Substitutions in a nanobody against a bacterial S-adenosylmethionine decarboxylase

The nanobody covers a patch of bacterial S-adenosylmethionine decarboxylase formed by two helices and their neighboring loops, where alanines and aromatic side chains lie among charged ones. All structures and binding effects described here come from computation, not from experiment.

Target sequence: MVEAHGCAAASLADLARLEALFARLIEEMRLCAIAPVQWHQFPVTGGVTGLALLAESHLACHTFPEFGTLCLNLFCCRPRPVWDFETALRWGFGARRVSIRTVERPYA

Starting nanobody: EVQLQASGGGLVQAGGSLRLSCAASRSIFFFYILGWYRQAPGKQRELVASISGHDSIEYPDSVKGRFAISRDNAENTVYLQMNSLKPEDTAVYYCNTTSMRKEEFWGQGTQVTVSS

Structure prediction before any mutation:
């Protein structure tokens, strides 16, 4: 789970920027999209929501320009390369704080 | 792999202006740091402008107020507008980009000569 705070509002409303984030994340974490990423931009806030269906899991994000916040969730069925979310969100979105939490799923 | 090609250098009188251009072989704007550097003979290469993916811009004091970095994402091009040029600005100017993986890509230099 990734949350970025203090982001530039214009960046959070920029669909092309979020498309570039997903494309780079999918490539560098060796993910496999099985369909085009689905995007929707909200007319009042300019916030963007995105959902990628992956071969083994999914990737989702939602931006809140009114709060300067980006939320991103990556569900993984197996270990993936570490990705520098902090640098990406600072450089691409002006994030002041980035928190990254890994939630393990016990099976039995 | 990013290829960069810088252009726009030349000879100009003190007080004049030049605009440098740096064309990139692919889109590089959101998750790269873009910069202009210069190197005079016998001196170390120094930063003269940088711009981040969210348009945070930095200049050293020596050029602040005289130089302006900008970019055109549709053309994959970074610009350096140089105004009020001084003989001390004479150098070879280089454009550069740095990826999140700290890979650096450098363009060929373009000579700027400012006559007194």
């Amino acid at each position: 789970m990734v949350e970025a705070h203090g982001c530039a509002a214009a960046s959070l409303a920029d669909l092309a920027r979020l498309e570039a984030l997903f494309a780079r994340l999918i490539e560098e974490m060796r993910l496999c999209a099985i369909a085009p990423v689905q995007w929707h931009q909200f007319p009042v806030t300019g916030g963007v929501t995105g959902l990628a269906l992956l071969a083994e899991s999914h990737l989702a994000c939602h931006t809140f320009p009114e709060f300067g916040t980006l939320c991103l969730n990556l569900f993984c069925c197996r270990p993936r390369p570490v990705w520098d979310f902090e640098t990406a969100l600072r450089w691409g979105f002006g994030a002041r704080r980035v928190s990254i939490r890994t939630v393990e799923r016990p099976y039995a | 792999e990013v290829q960069l090609q810088a252009s726009g250098g030349g000879l100009v009188q003190a007080g004049g202006s030049l605009r440098l251009s740096c064309a990139a072989s692919r889109s590089i704007f959101f998750f790269y740091i873009l910069g202009w550097y210069r190197q005079a003979p016998g001196k170390q290469r120094e930063l003269v402008a940088s711009i981040s993916g969210h348009d945070s811009i930095e200049y050293p004091d020596s050029v602040k107020g005289r130089f302006a970095i900008s970019r055109d994402n549709a053309e994959n091009t970074v610009y350096l507008q140089m105004n009020s040029l001084k003989p001390e600005d004479t150098a070879v100017y280089y454009c550069n980009t740095t990826s999140m993986r700290k890979e650096e890509f450098w363009g060929q230099g373009t000579q700027v000569t400012v006559s007194s």

Residues are numbered sequentially along each chain, not by an antibody scheme. At the start, the binder's CDR1 loop lies against the target helix bearing Arg17, Ala20, Leu21 and Arg24. CDR2 meets the end of the other helix, around target Trp91, and CDR3 reaches target Trp83, Thr87 and Ala88. Each design adds substitutions to the running best, initially this starting nanobody.

The prediction for F31M with M100P lists their effect on binding as roughly null. In CDR1, Met31 keeps the phenylalanine's contacts with target Ala20, Leu21 and Arg24 but loses Ala88, Gly92 and Phe93. In CDR3, Pro100 retains only target Thr87 and Ala88. New packing elsewhere, including binder Thr98 on target Trp91, may compensate. The starting nanobody stays the running best.

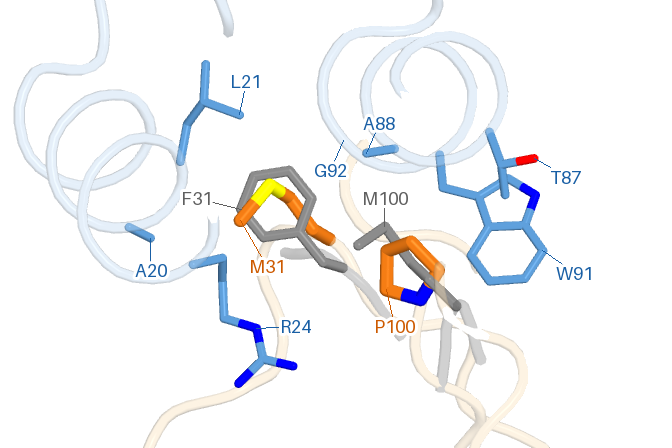
F31M and M100P near target Ala20, Leu21, Arg24, Thr87 and Ala88, with old side chains gray, new ones orange and target residues blue. These views use one predicted model apiece and draw its polar contacts as dashes; the discussion ignores those that don't recur across predictions.

For G53W with M100L, the model returns greatly impaired binding. No reliable pose emerges. The backbone of Gly53, in the binder's CDR2, normally hydrogen-bonds to target Arg17 and to the backbone of target Trp91. So close an approach may leave no room for tryptophan, although Leu100 could also contribute.

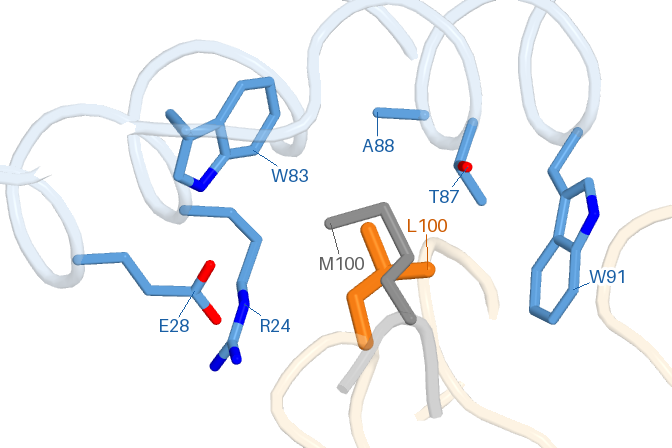
M100L beside target Arg24, Trp83, Thr87, Ala88 and Trp91.

Computed against the running best, I33L with M100P is positive for binding. Leu33 in CDR1 rests on target Trp91, as isoleucine did. Pro100 touches target Trp83 and Ala88 and gains a backbone hydrogen bond with Asp84, while binder Tyr32 gains a hydrogen bond to target Glu28. Proline brought no net gain alongside F31M, so its partner seems to matter. Both substitutions are carried forward.

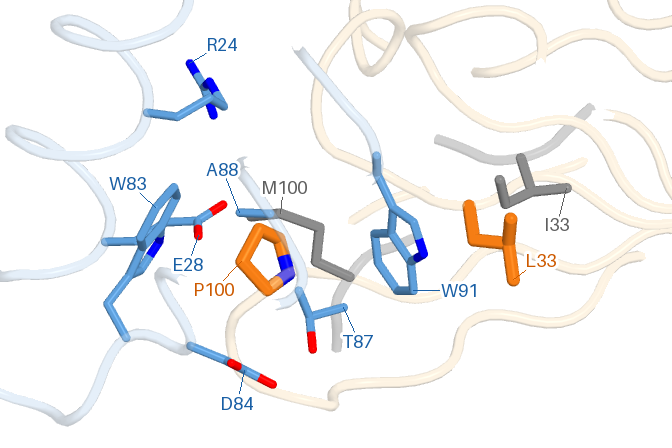
I33L and M100P with target Trp83, Asp84, Ala88 and Trp91.

If we introduce Y32L and T98P, we can expect much looser binding. The binder's placement becomes uncertain. Leucine cannot make the tyrosine's hydrogen bond to target Glu28, and proline may distort CDR3 where Thr98 lay against target Trp91. Neither is kept.

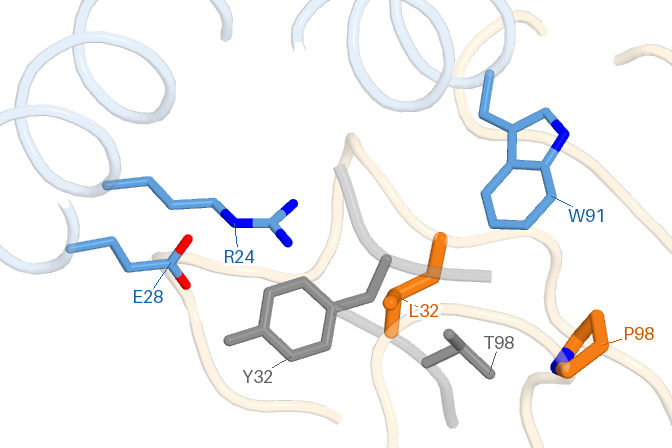
Y32L and T98P near target Arg24, Glu28 and Trp91.

The next change, F31I with S99N, is predicted to tighten the binder's hold. Ile31 keeps target Ala20 and Leu21, gives up Gly92 and Phe93, and picks up Arg24, which binder Ser27 and Tyr32 now also contact. Asn99 in CDR3, like the serine, only grazes the target. A compact, branched side chain at 31 may seat CDR1 better on the helix, though the pair cannot be separated. This design becomes the running best.

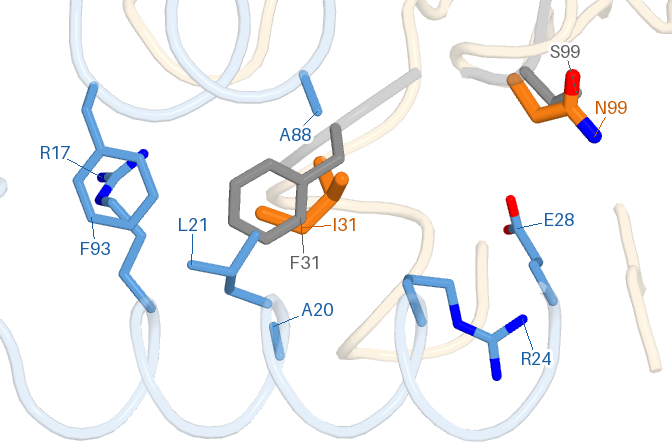
F31I and S99N with target Ala20, Leu21, Arg24 and Glu28.

Versus the running best, the P100M and K102G variant is predicted to be much the weaker binder. Pro100 lay on target Asp84 and Ala88, whereas methionine meets Trp83 and Ala88. Gly102 loses the lysine's faint contact with target Thr87, and binder Ser27 lets go of target Ala20 and Arg24. Removing a proline while adding a glycine may make CDR3 too flexible.

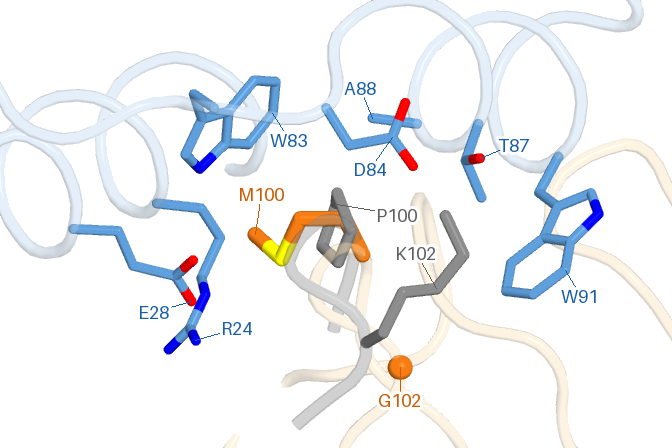
P100M and K102G near target Trp83, Asp84, Thr87 and Ala88.

The prediction for S27L with T98G rates their effect on binding as strongly unfavorable. Ser27 in CDR1 touched target Ala20 and hydrogen-bonded to Arg24, but leucine merely brushes Arg24. Gly98 gives up most of the threonine's contact with target Trp91. Binder Arg26 gains a salt bridge to target Glu27, yet also approaches the like-charged Arg24.

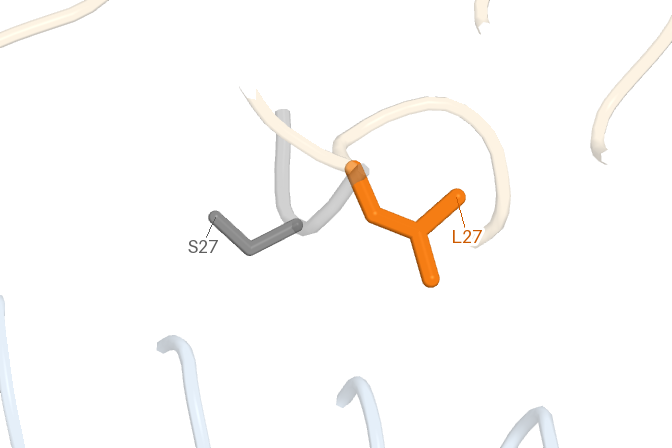
S27L, with the old binder laid onto the new pose and no target residue near enough to draw.

Model output for L33Y with G53W shows severely impaired binding. The complex has no dependable pose. Both substitutions add large rings where the binder already meets target Trp91, through the Leu33 side chain and the Gly53 backbone, so crowding is a plausible cause.

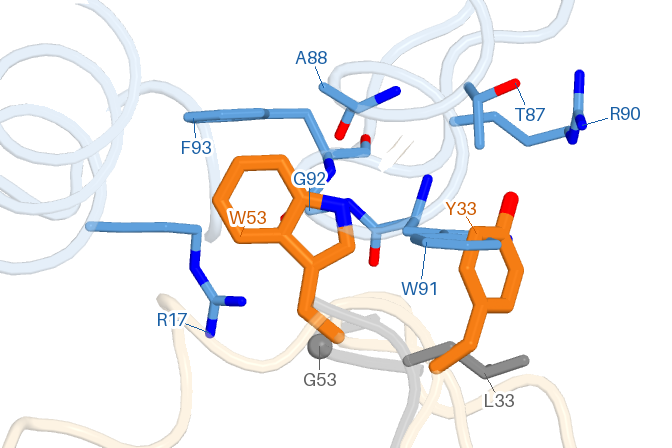
L33Y and G53W, laid onto the earlier design's pose, near target Arg17, Trp91 and Phe93.

Computed against the running best, G53E with T98D is strongly negative for binding. Again the model cannot settle on a pose. Glutamate might seem a good partner for target Arg17, but glycine bonds to that residue through its backbone, and there may be no space for a side chain. Asp98 also puts a charge where threonine touched the hydrophobic ring of target Trp91.

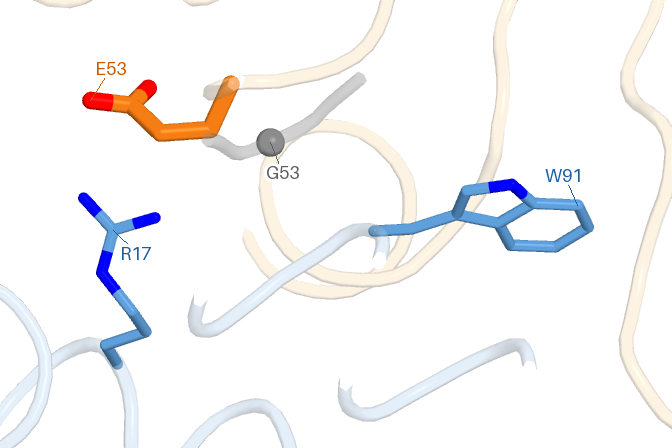
G53E beside target Arg17 and Trp91.

With I28L and G53R, we can expect far looser binding. No trustworthy placement results. Ile28 in CDR1 only skimmed target Arg24, while Arg53 would bring bulk and positive charge next to target Arg17. Aromatic, acidic and basic replacements for Gly53 have all fared alike, pointing to a need for glycine, although each came with a second substitution.

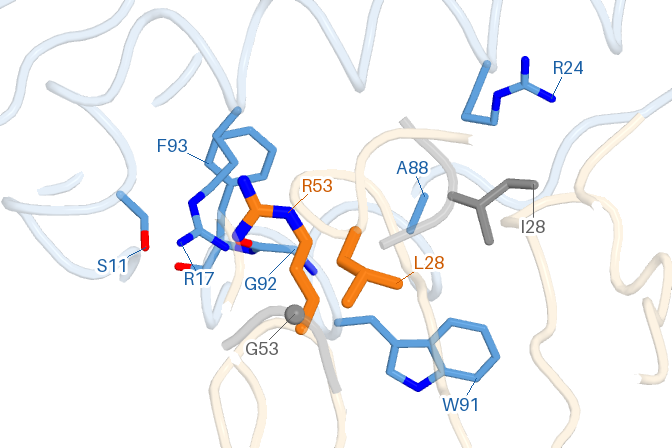
I28L and G53R, laid onto the earlier design's pose, with target Arg17, Arg24 and Trp91.

Changing to R26W and P100V makes the predicted hold much looser. The pose is unresolved. Arg26 in CDR1 had only glancing contact with target Ala16, Glu19 and Ala20, and Pro100 sat on target Asp84 and Ala88. Valine is close to proline in size but lacks its backbone constraint, which may matter here. The tryptophan's share is unknown.

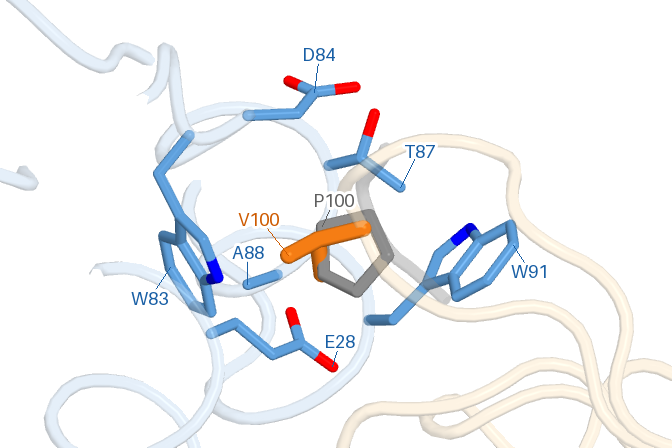
P100V near target Trp83, Asp84, Thr87 and Ala88.

Versus the running best, the F30Q and Y32N variant probably binds far more weakly, according to the model. Gln30 in CDR1 keeps the phenylalanine's contacts with target Arg17 and Ala20 and adds a backbone hydrogen bond to Arg17. Asn32 hydrogen-bonds to target Arg24, but the tyrosine's packing on Arg24 and Glu28 and its bond to Glu28 are gone. Binder Ser27 detaches too. New polar bonds apparently do not repay these losses.

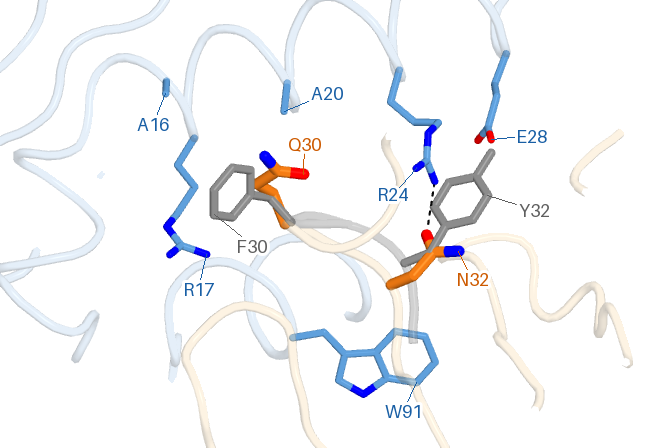
F30Q and Y32N with target Arg17, Ala20, Arg24 and Glu28.

The prediction for F30Y with L33P lists their effect on binding as unfavorable. Tyr30 keeps target Arg17 and Ala20, adding Ala16 and a backbone hydrogen bond to Arg17, and Pro33 still touches target Trp91. However, binder Ile31 leaves target Arg24, and binder Ser52 stops packing on target Trp91. Proline may reshape the end of CDR1, but the contacts give no clear explanation.

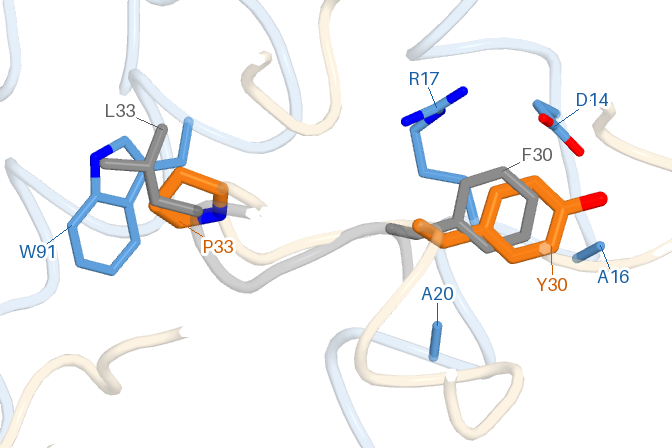
F30Y and L33P near target Ala16, Arg17, Ala20 and Trp91.

For S52F with P100N, the model returns greatly impaired binding. It finds no convincing pose. Ser52 in CDR2 nestled against target Trp91 and hydrogen-bonded to its backbone, a bond that phenylalanine's bulky side chain cannot make. Asn100 meanwhile replaces the rigid ring resting on target Asp84 and Ala88.

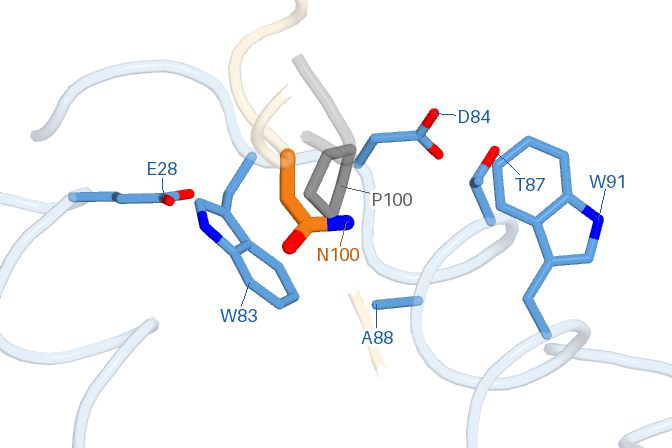
P100N beside target Trp83, Asp84, Thr87 and Ala88.

Computed against the running best, I28F with Y32K is heavily negative for binding. The binder has no well-defined position. Phe28 enlarges a residue that hardly reached target Arg24. Lys32 could in principle pair with target Glu28, but it removes the tyrosine ring and brings positive charge near Arg24.

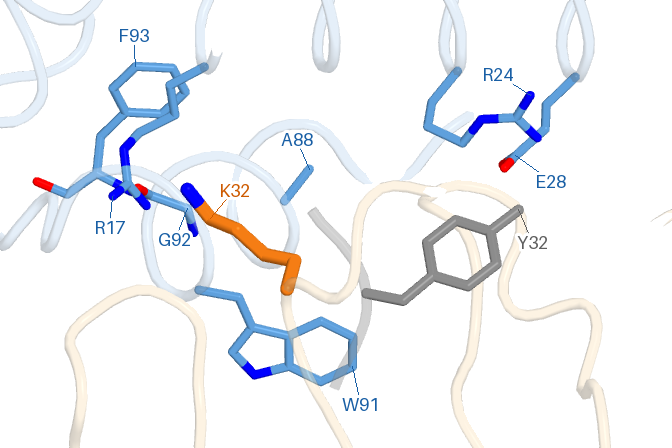
Y32K, laid onto the earlier design's pose, with target Arg24, Glu28 and Trp91.

If we introduce H54V and R101S, we can expect tighter binding. Val54 in CDR2 keeps the histidine's backbone hydrogen bond with target Trp91 and its packing on Phe93 and Gly94, losing Ala8. Ser101 in CDR3 has no steady contact, where arginine only brushed the target. Binder Ser27 and Phe30 lose some packing, so the contacts do not explain the gain, though valine may suit this nonpolar spot. Both substitutions join the running best.

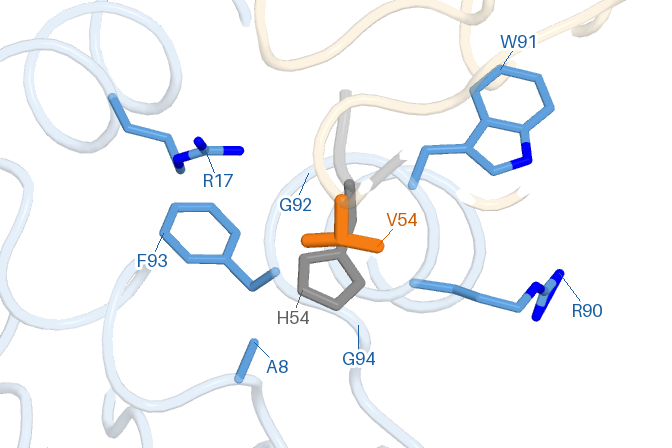
H54V near target Ala8, Trp91, Phe93 and Gly94.

Changing to S27K and F30M leaves the modelled hold far looser. Lys27 just skims target Arg24, much as serine now does, and Met30 keeps target Arg17 while adding Ala16. Binder Ile28 loses its packing on target Arg24. Binder Arg26 pairs with target Glu27, but it and framework Arg71 approach target Arg24 and Arg17 respectively, so repulsion may contribute.

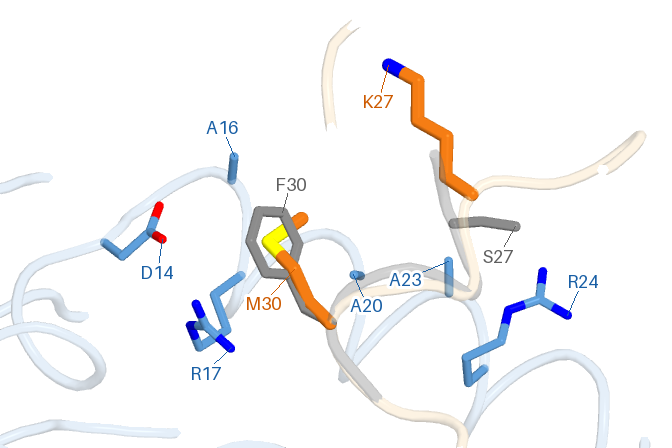
S27K and F30M with target Ala16, Arg17, Ala20 and Arg24.

Versus the running best, the I28L and Y32E variant is predicted to be by far the weaker binder. Leu28 loses the isoleucine's contact with target Arg24. Glu32 forms a salt bridge with that arginine but gives up the tyrosine's packing and its hydrogen bond to target Glu28, now a like charge. The pose shifts, and binder Ile31 comes away from target Ala20 and Leu21.

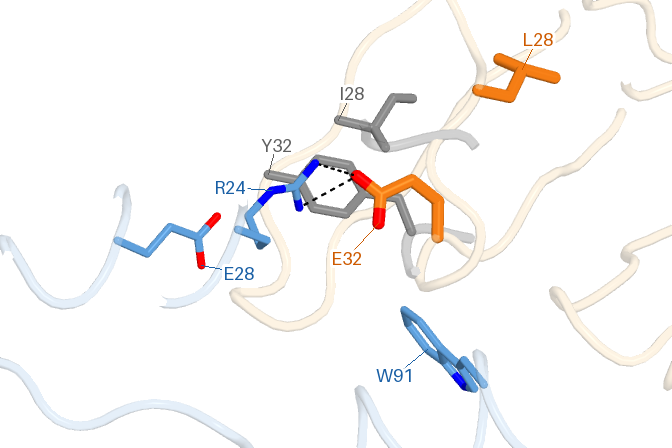
I28L and Y32E near target Arg24, Glu28 and Trp91.

The best design overall carries F31I, I33L, H54V, S99N, M100P and R101S. It is predicted to bind far better than the starting nanobody, with a confidently modelled interface.

Final nanobody: EVQLQASGGGLVQAGGSLRLSCAASRSIFFIYLLGWYRQAPGKQRELVASISGVDSIEYPDSVKGRFAISRDNAENTVYLQMNSLKPEDTAVYYCNTTNPSKEEFWGQGTQVTVSS

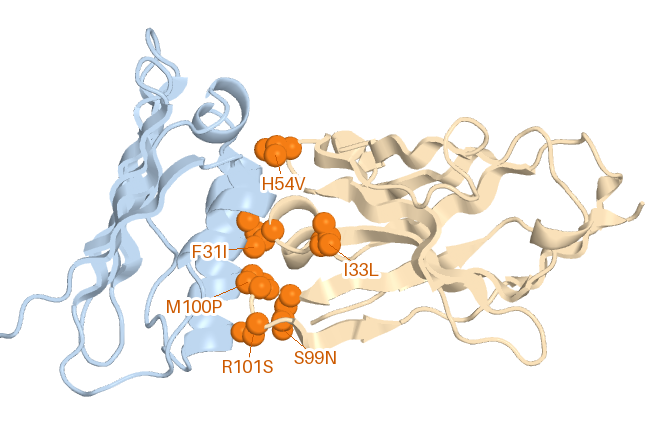
The final complex, with the target pale blue, the binder pale orange and side chains that differ from the start as orange spheres.

The predictions favor a binder that surrounds target Trp91 with small or medium, uncharged side chains: Leu33, Ser52 and Thr98. Binder Gly53 and Val54 add backbone hydrogen bonds to that tryptophan, with the glycine also bonding to target Arg17 and the valine covering target Phe93 and Gly94. Rigid Pro100 in CDR3 suits target Thr87 and Ala88.

On the other helix, they favor hydrophobic packing from CDR1, with Ile31 on target Ala20, Leu21 and Arg24, Ile28 on Arg24, and Phe30 on Arg17. Binder Tyr32 combines a ring that lies on target Arg24 and Glu28 with a hydroxyl that can bond to Glu28.

They disfavor adding a side chain at binder position 53, replacing Tyr32, Phe30, Thr98 or Pro100, crowding target Trp91 with large rings, and trading packing for a salt bridge. Because every substitution came in a pair, these preferences are inferences, firmest where several different replacements fared alike.